The target is FAD synthetase from an unclassified Parcubacteria group organism.

Target sequence: MISRPPNKVTVQRQPYQTHVVAAGVFDGLHDGHRYYLRAAKRLGDVLTVIVARGQTVQVIKNKTPRYSEKQRRAAVARFPDVDYAVLGNRLSAARPEHRFALLLQLKPDVICLGYDQPVKTPALRRFLNTHGLRTTRIVRARKAPIDKKP

Starting binder: MSDKKLKRVMKKFIKELKKALEKAKKEKGKEYFIEFLKRAIETLKDALEAVKEPDASEDVKDIAKLLLGRKIYVYMKFVEAGGKPSSSVAKYLN

Co-folded model of the target and the binder:
């Protein structure tokens, strides 16, 4: 075994490497997910993917994912474009911004949001600015084009 | 910098990195430089393909410029140090 997907939150990268963070539920991987993660990886040297916890999905979308958060994280970690896959923080009513707190640990240069993620960019920008990540770029990936459907 | 100029500079620099990589592979003590060159080539090639898409956003182009500038800076520091980490590059390695 030459390498394995990492199971840890701690990202190992050199400071000169551009770090990209992507996020999602990833409940049953499909070509749209592959397109998104490829688009995110093309923006930097190292791609870390935040996989939503099962409770987060249930609270926000009132749905139980088909696969456990462990299974979804492990499946994401197998993509060649993914360098690290980590579980997101639990939601906190007392500290709503806590959902973004993992970003302070990861310190990305680029955050690549999925085309349909409900994250409001001004709120995320304000959180990053308040916490010393003023240079982090936020981009939103495009939906996969029709001509790239399997 | 115009889109055409950005693409041209990226292509030219990737070519230079590939030449430097082939040279460095023949030398001892260049492991960090080789690792940097391999990763920089991969990253810049991917970024170039993203910039070449007809509907590439301004954000994608701005990120490509950032990637290019950072790779040029680190590359020049390696070259100035004879392919070994300088004190400036060492800060990025540690």
């Amino acid at each position: 075994m030459i390498s394995r997907p990492p199971n840890k939150v701690t990202v190992q990268r050199q400071p000169y490497q551009t770090h990209v963070v992507a996020a999602g539920v990833f409940d049953g991987l499909h070509d749209g997910h592959r397109y998104y993660l490829r688009a995110a990886k093309r923006l930097g040297d190292v791609l870390t993917v935040i996989v939503a916890r099962g409770q987060t999905v249930q609270v926000i979308k009132n749905k139980t994912p088909r696969y456990s958060e462990k299974q979804r994280r492990a499946a994401v970690a197998r993509f060649p474009d993914v360098d690290y896959a980590v579980l997101g923080n639990r939601l906190s009513a007392a500290r709503p911004e806590h959902r973004f707190a993992l970003l302070l640990q990861l310190k990305p240069d680029v955050i690549c949001l999925g085309y349909d993620q409900p994250v409001k960019t001004p709120a995320l920008r304000r959180f990053l600015n308040t916490h010393g990540l003023r240079t982090t770029r936020i981009v939103r990936a495009r939906k996969a084009p029709i001509d790239k459907k399997p | 910098m115009s889109d055409k100029k950005l693409k041209r500079v990226m292509k030219k620099f990737i070519k230079e990195l590939k030449k430097a990589l082939e040279k460095a592979k023949k030398e001892k003590g260049k492991e960090y430089f080789i690792e940097f060159l391999k990763r920089a080539i991969e990253t810049l090639k991917d970024a170039l393909e993203a910039v070449k898409e007809p509907d590439a956003s301004e954000d994608v182009k701005d990120i490509a410029k950032l990637l290019l500038g950072r790779k040029i800076y680190v590359y020049m520091k390696f070259v100035e140090a004879g392919g070994k980490p300088s004190s400036s590059v060492a800060k990025y390695l540690n």

Every structure and binding change described here is a computational prediction, not an experimental observation.

Q: What does the binder edit V74Y do to predicted binding?

A: Improvement. Val74, in the binder's third helix, rests against the target's Tyr16, while the larger tyrosine reaches Pro15 as well. A flat ring probably suits this proline and aromatic pair. The binder's Phe78 also meets Tyr16, although its Tyr92 and Leu93 lose that contact and its Glu49 loses a hydrogen bond. This mutant becomes the current lead.

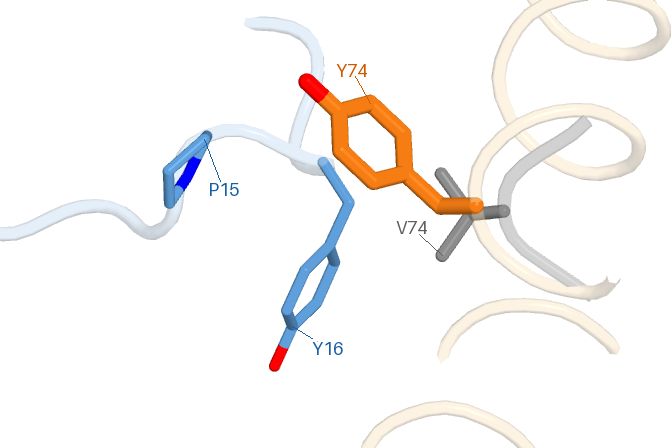
V74Y beside the target's Pro15 and Tyr16, with the old side chain gray, the new one orange and target residues blue. The close-ups each come from a single predicted structure, whose polar contacts are dashed; only those that persist from model to model count as bonds in the text.

Q: Does K71I compromise recognition of the target?

A: Yes, predicted recognition suffers badly. Lys71, also in the third helix, forms a salt bridge with the target's Asp45 and a hydrogen bond to the backbone of its Tyr16. Isoleucine's side chain can make neither, which may be why no reliable binding arrangement emerges.

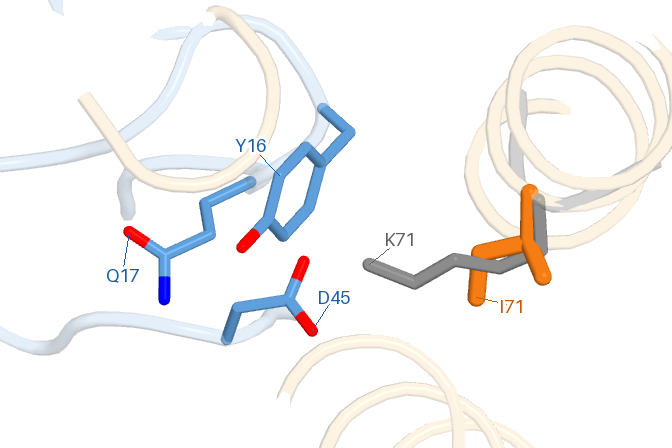
K71I overlaid on the earlier pose, near the target's Tyr16, Gln17 and Asp45.

Q: Are D62Y and K71N together expected to increase affinity?

A: No, a large decrease is expected. The edits remove two salt bridges from the third helix: Asp62 to the target's Arg137, and Lys71 to its Asp45. Both replacements are uncharged, and the complex becomes uncertain. We cannot divide the blame between them.

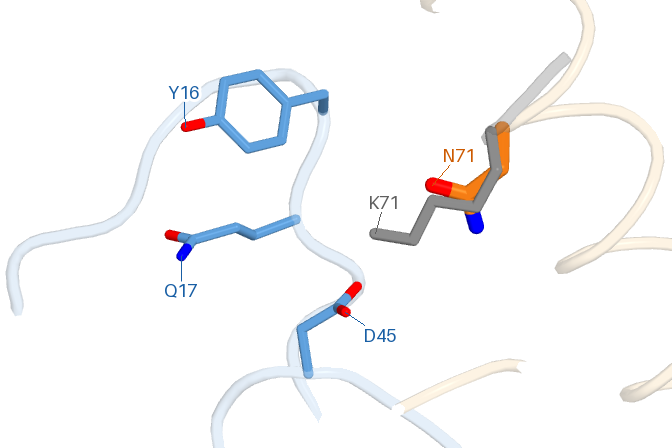
K71N near the target's Tyr16, Gln17 and Asp45.

Q: True or false: S57R would boost affinity for the target.

A: False; predicted affinity falls sharply. Ser57, in the loop before the third helix, only grazes the target's Arg142. The mutant has no convincing docked position, perhaps because it brings a bulky positive side chain toward another positive one.

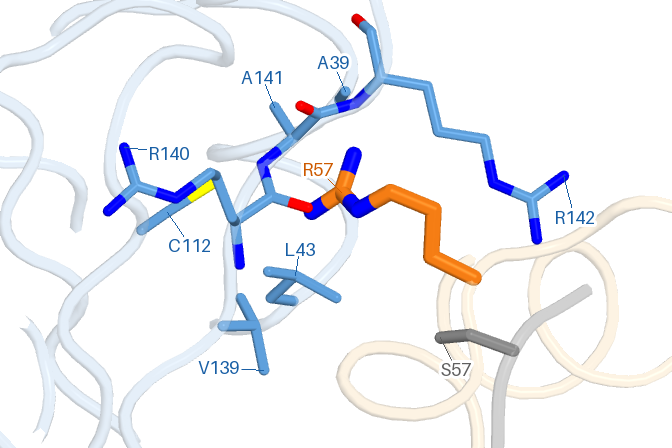
S57R overlaid on the earlier pose, near the target's Leu43, Val139, Arg140 and Arg142.

Q: Does E53I leave the binder better or worse than the current lead?

A: Worse, by prediction. Glu53, in the same loop, forms a salt bridge with the target's Arg42, whereas isoleucine finds no lasting partner. Other contacts come and go, including a new bridge from the binder's Arg39 to the target's Asp45, but they apparently do not make up for the loss.

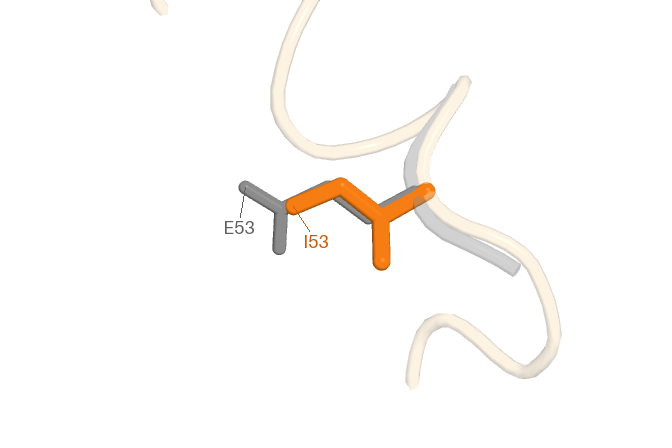
E53I with the old binder overlaid on the new pose and no target residue near enough to draw.

Q: Can you help me understand how D59L affects recognition?

A: Modelled recognition is much poorer. Asp59, early in the third helix, lies against the target's Val139. Leucine might seem a natural neighbor for valine, yet no dependable complex results. The contact alone does not explain this, though an aspartate here may stabilize the start of the helix.

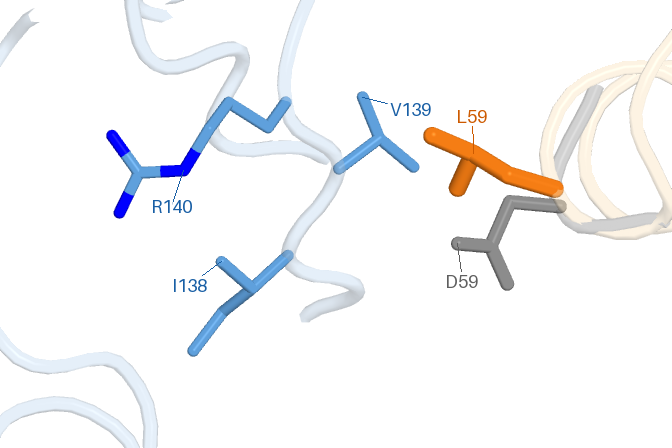
D59L overlaid on the earlier pose, near the target's Ile138, Val139 and Arg140.

Q: What verdict describes the predicted effect of E53Q on binding?

A: Decline. Glutamine keeps roughly the shape of Glu53 but drops its charge, and it makes no stable contact with the target's Arg42. The binder's Arg70 also loses a hydrogen bond to the target's Pro15. Since isoleucine falls short too, the negative charge seems to be what matters.

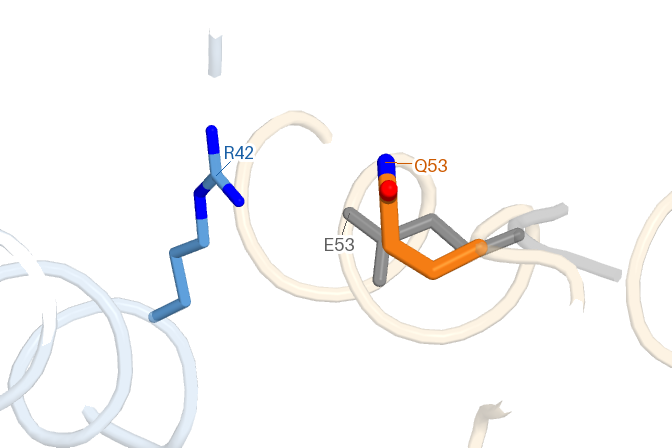
E53Q beside the target's Arg42.

Q: Does L67H compromise recognition?

A: Yes, recognition is predicted to weaken. Leu67, midway along the third helix, sits against the target's Thr18 and Leu43. Histidine keeps these contacts, reaches Gly44, and hydrogen bonds to Thr18 and the backbone of Leu43 and Gly44. More contacts need not make a better design: burying a polar ring may cost more than those bonds repay.

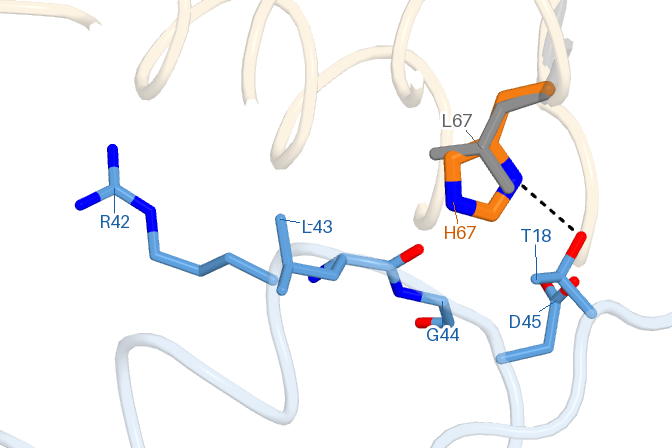
L67H among the target's Thr18, Leu43 and Gly44.

Q: Should we expect L67F with N94Y to increase affinity?

A: No, we should expect a steep drop. Asn94, at the binder's end, has no consistent contact to lose, while Leu67 fits against the target's Thr18 and Leu43. The mutant's placement becomes unreliable. A ring at position 67 may fit poorly, as histidine also suggests, but neither edit is tested alone.

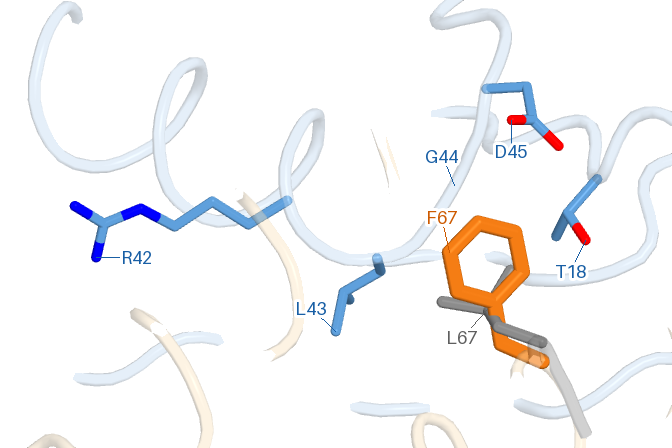
L67F among the target's Thr18, Leu43 and Gly44.

Q: True or false: V60E would boost affinity.

A: True, predicted affinity rises. Val60, in the third helix, merely brushes the target's Leu43. Glutamate instead lies along the target's Arg142 and forms a salt bridge with it. The binder's Glu53 now pairs with that arginine too, and its Arg39 with the target's Asp45. An underused position seems to have found a complementary charge, and this mutant becomes the current lead.

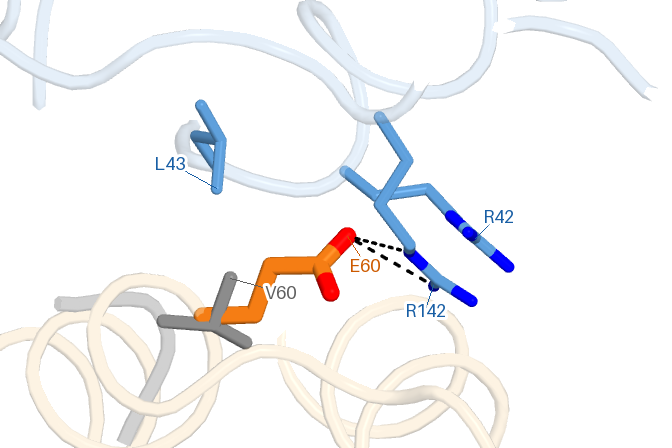
V60E near the target's Arg42, Leu43 and Arg142.

Q: Tell me, is the mutant with A56P and I63V better or worse than the current lead?

A: Far worse, in the prediction. Ile63, in the third helix, touches the target's Leu43, Val110, Arg137 and Val139; the shorter valine no longer reaches Val139. Proline, like alanine, hardly meets the target's Arg142, but the binder's Glu53 and Asp55 lose their salt bridges to it. A stiffened loop, thinner packing or both could be responsible.

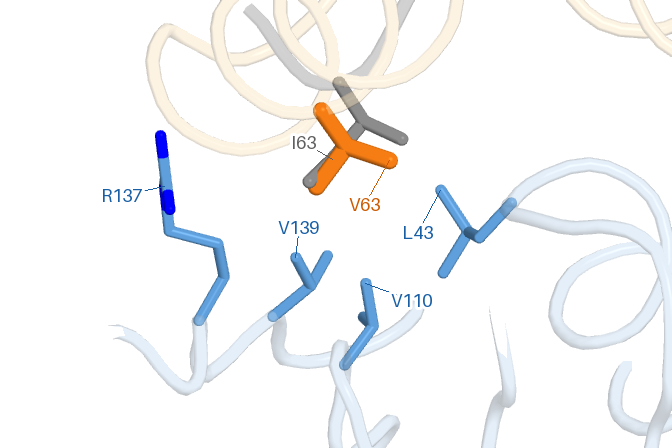
I63V among the target's Leu43, Val110, Arg137 and Val139.

Q: I wonder, how do D46T and Y74K together affect recognition?

A: Predicted recognition deteriorates greatly, with no trustworthy bound structure. Asp46, in the second helix, bridges to the target's Arg38 and rests on its Arg42, while Tyr74 covers its Tyr16. The mutant gives up both a complementary charge and an aromatic ring, and either loss could matter.

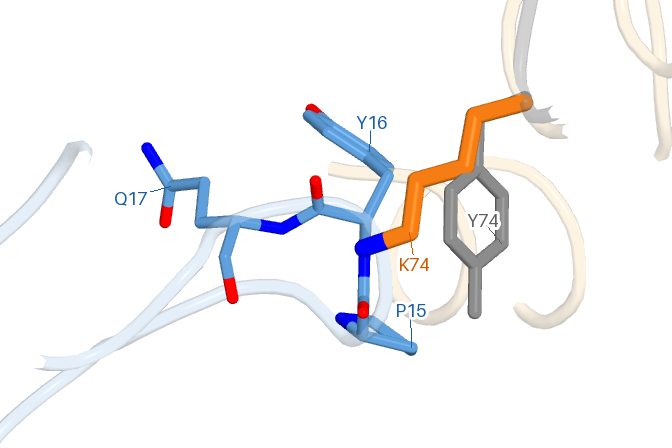
Y74K overlaid on the earlier pose, near the target's Pro15, Tyr16 and Gln17.

Q: How would you sum up the predicted binding consequence of K71V?

A: A severe decline. Valine, like isoleucine, cannot reproduce Lys71's bonds to the target's Asp45 and Tyr16 backbone, and again no clear complex forms. Every mutant lacking this lysine fares badly, suggesting that the site needs its long, positive side chain.

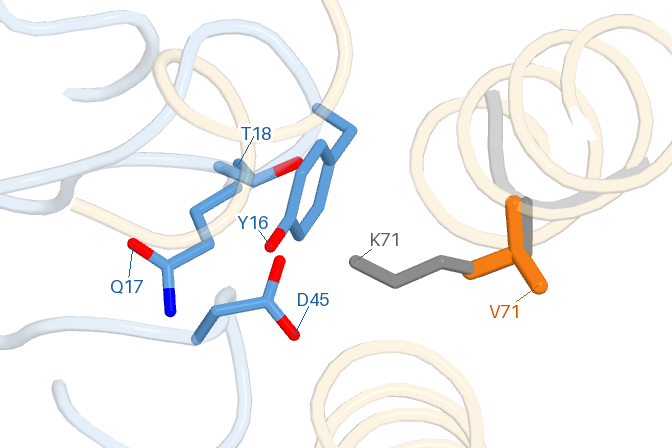
K71V overlaid on the earlier pose, near the target's Tyr16, Thr18 and Asp45.

Q: Does K65A compromise recognition?

A: Yes, it is predicted to do so heavily. Neither lysine nor alanine at this third-helix position makes a persistent target contact. The binder's Glu53 loses its bridge to the target's Arg142, and its Arg39 gains a backbone hydrogen bond, but these shifts do not readily explain so large an effect.

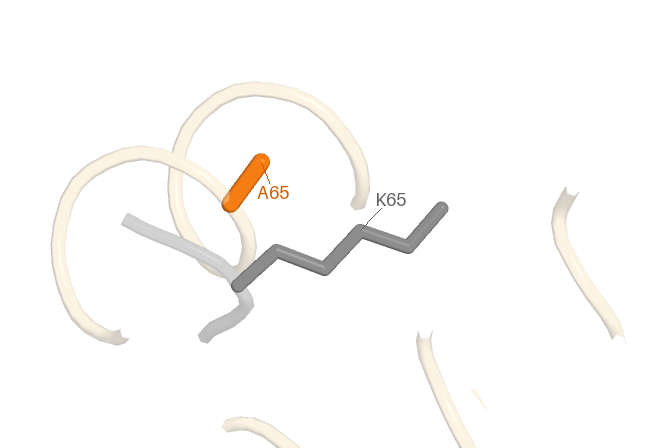
K65A, with no target residue near enough to draw.

Q: Are R39D and A50V together expected to increase affinity?

A: Yes, an increase is expected. Both lie in the second helix. Arg39 bridges to the target's Asp45 but sits near its positive Lys41. Aspartate instead touches the target's Tyr16 and hydrogen bonds to its Gln17, although it now faces a like charge in Asp45. Val50 keeps alanine's contact with the target's Arg42, and the binder's Tyr32 replaces its Phe78 against Tyr16. Neither edit can take sole credit, and both pass into the current lead.

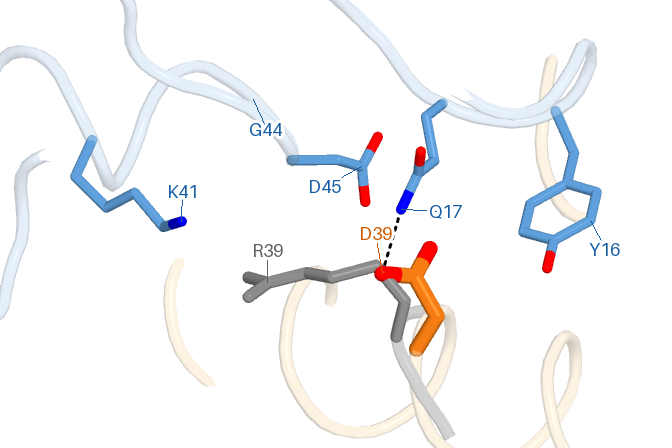
R39D near the target's Tyr16, Gln17, Lys41 and Asp45.

Q: True or false: E60A with L66F would boost affinity.

A: False; computed affinity drops a long way. Alanine removes Glu60's salt bridge to the target's Arg142, while phenylalanine adds bulk where Leu66, further along the third helix, meets the target's Arg137. No well-defined complex emerges. The lost bridge is a plausible cause, but crowding may contribute.

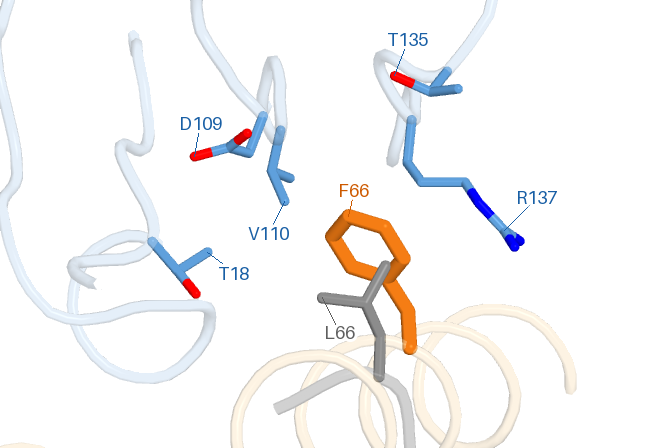
L66F overlaid on the earlier pose, near the target's Asp109, Val110 and Arg137.

The best design carries V74Y, V60E, R39D and A50V. It is predicted to bind far better than the starting binder, with a confidently modelled interface.

Final binder: MSDKKLKRVMKKFIKELKKALEKAKKEKGKEYFIEFLKDAIETLKDALEVVKEPDASEDEKDIAKLLLGRKIYYYMKFVEAGGKPSSSVAKYLN

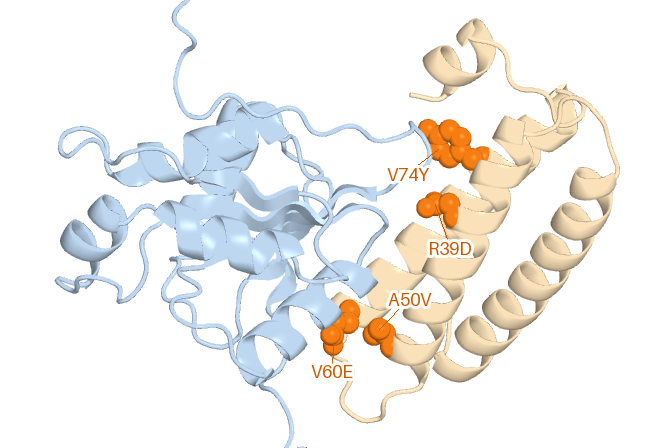
The final complex, with the target pale blue, the binder pale orange and side chains changed from the start as orange spheres.

So what does this target want? The predictions favor acidic binder residues at positions 53, 55 and 60, facing the target's Arg42 and Arg142. They favor lysine at 71 for the target's Asp45, with the binder's Arg70 paired to the target's Asp109. Between these charges, they favor aliphatic packing by the binder's Ile63 and Leu67 around the target's Leu43. The target's loop from Gln14 to Tyr16 suits aromatic rings, supplied by the binder's Tyr32, Phe36 and Tyr74. The binder's Asp39 and Val50 are supported only as a pair.

The predictions argue against removing the charge at binder positions 53 or 71, and against arginine at 57, leucine at 59 or a ring at 67. They also favor keeping the binder's Lys65, even though it makes no lasting contact with the target.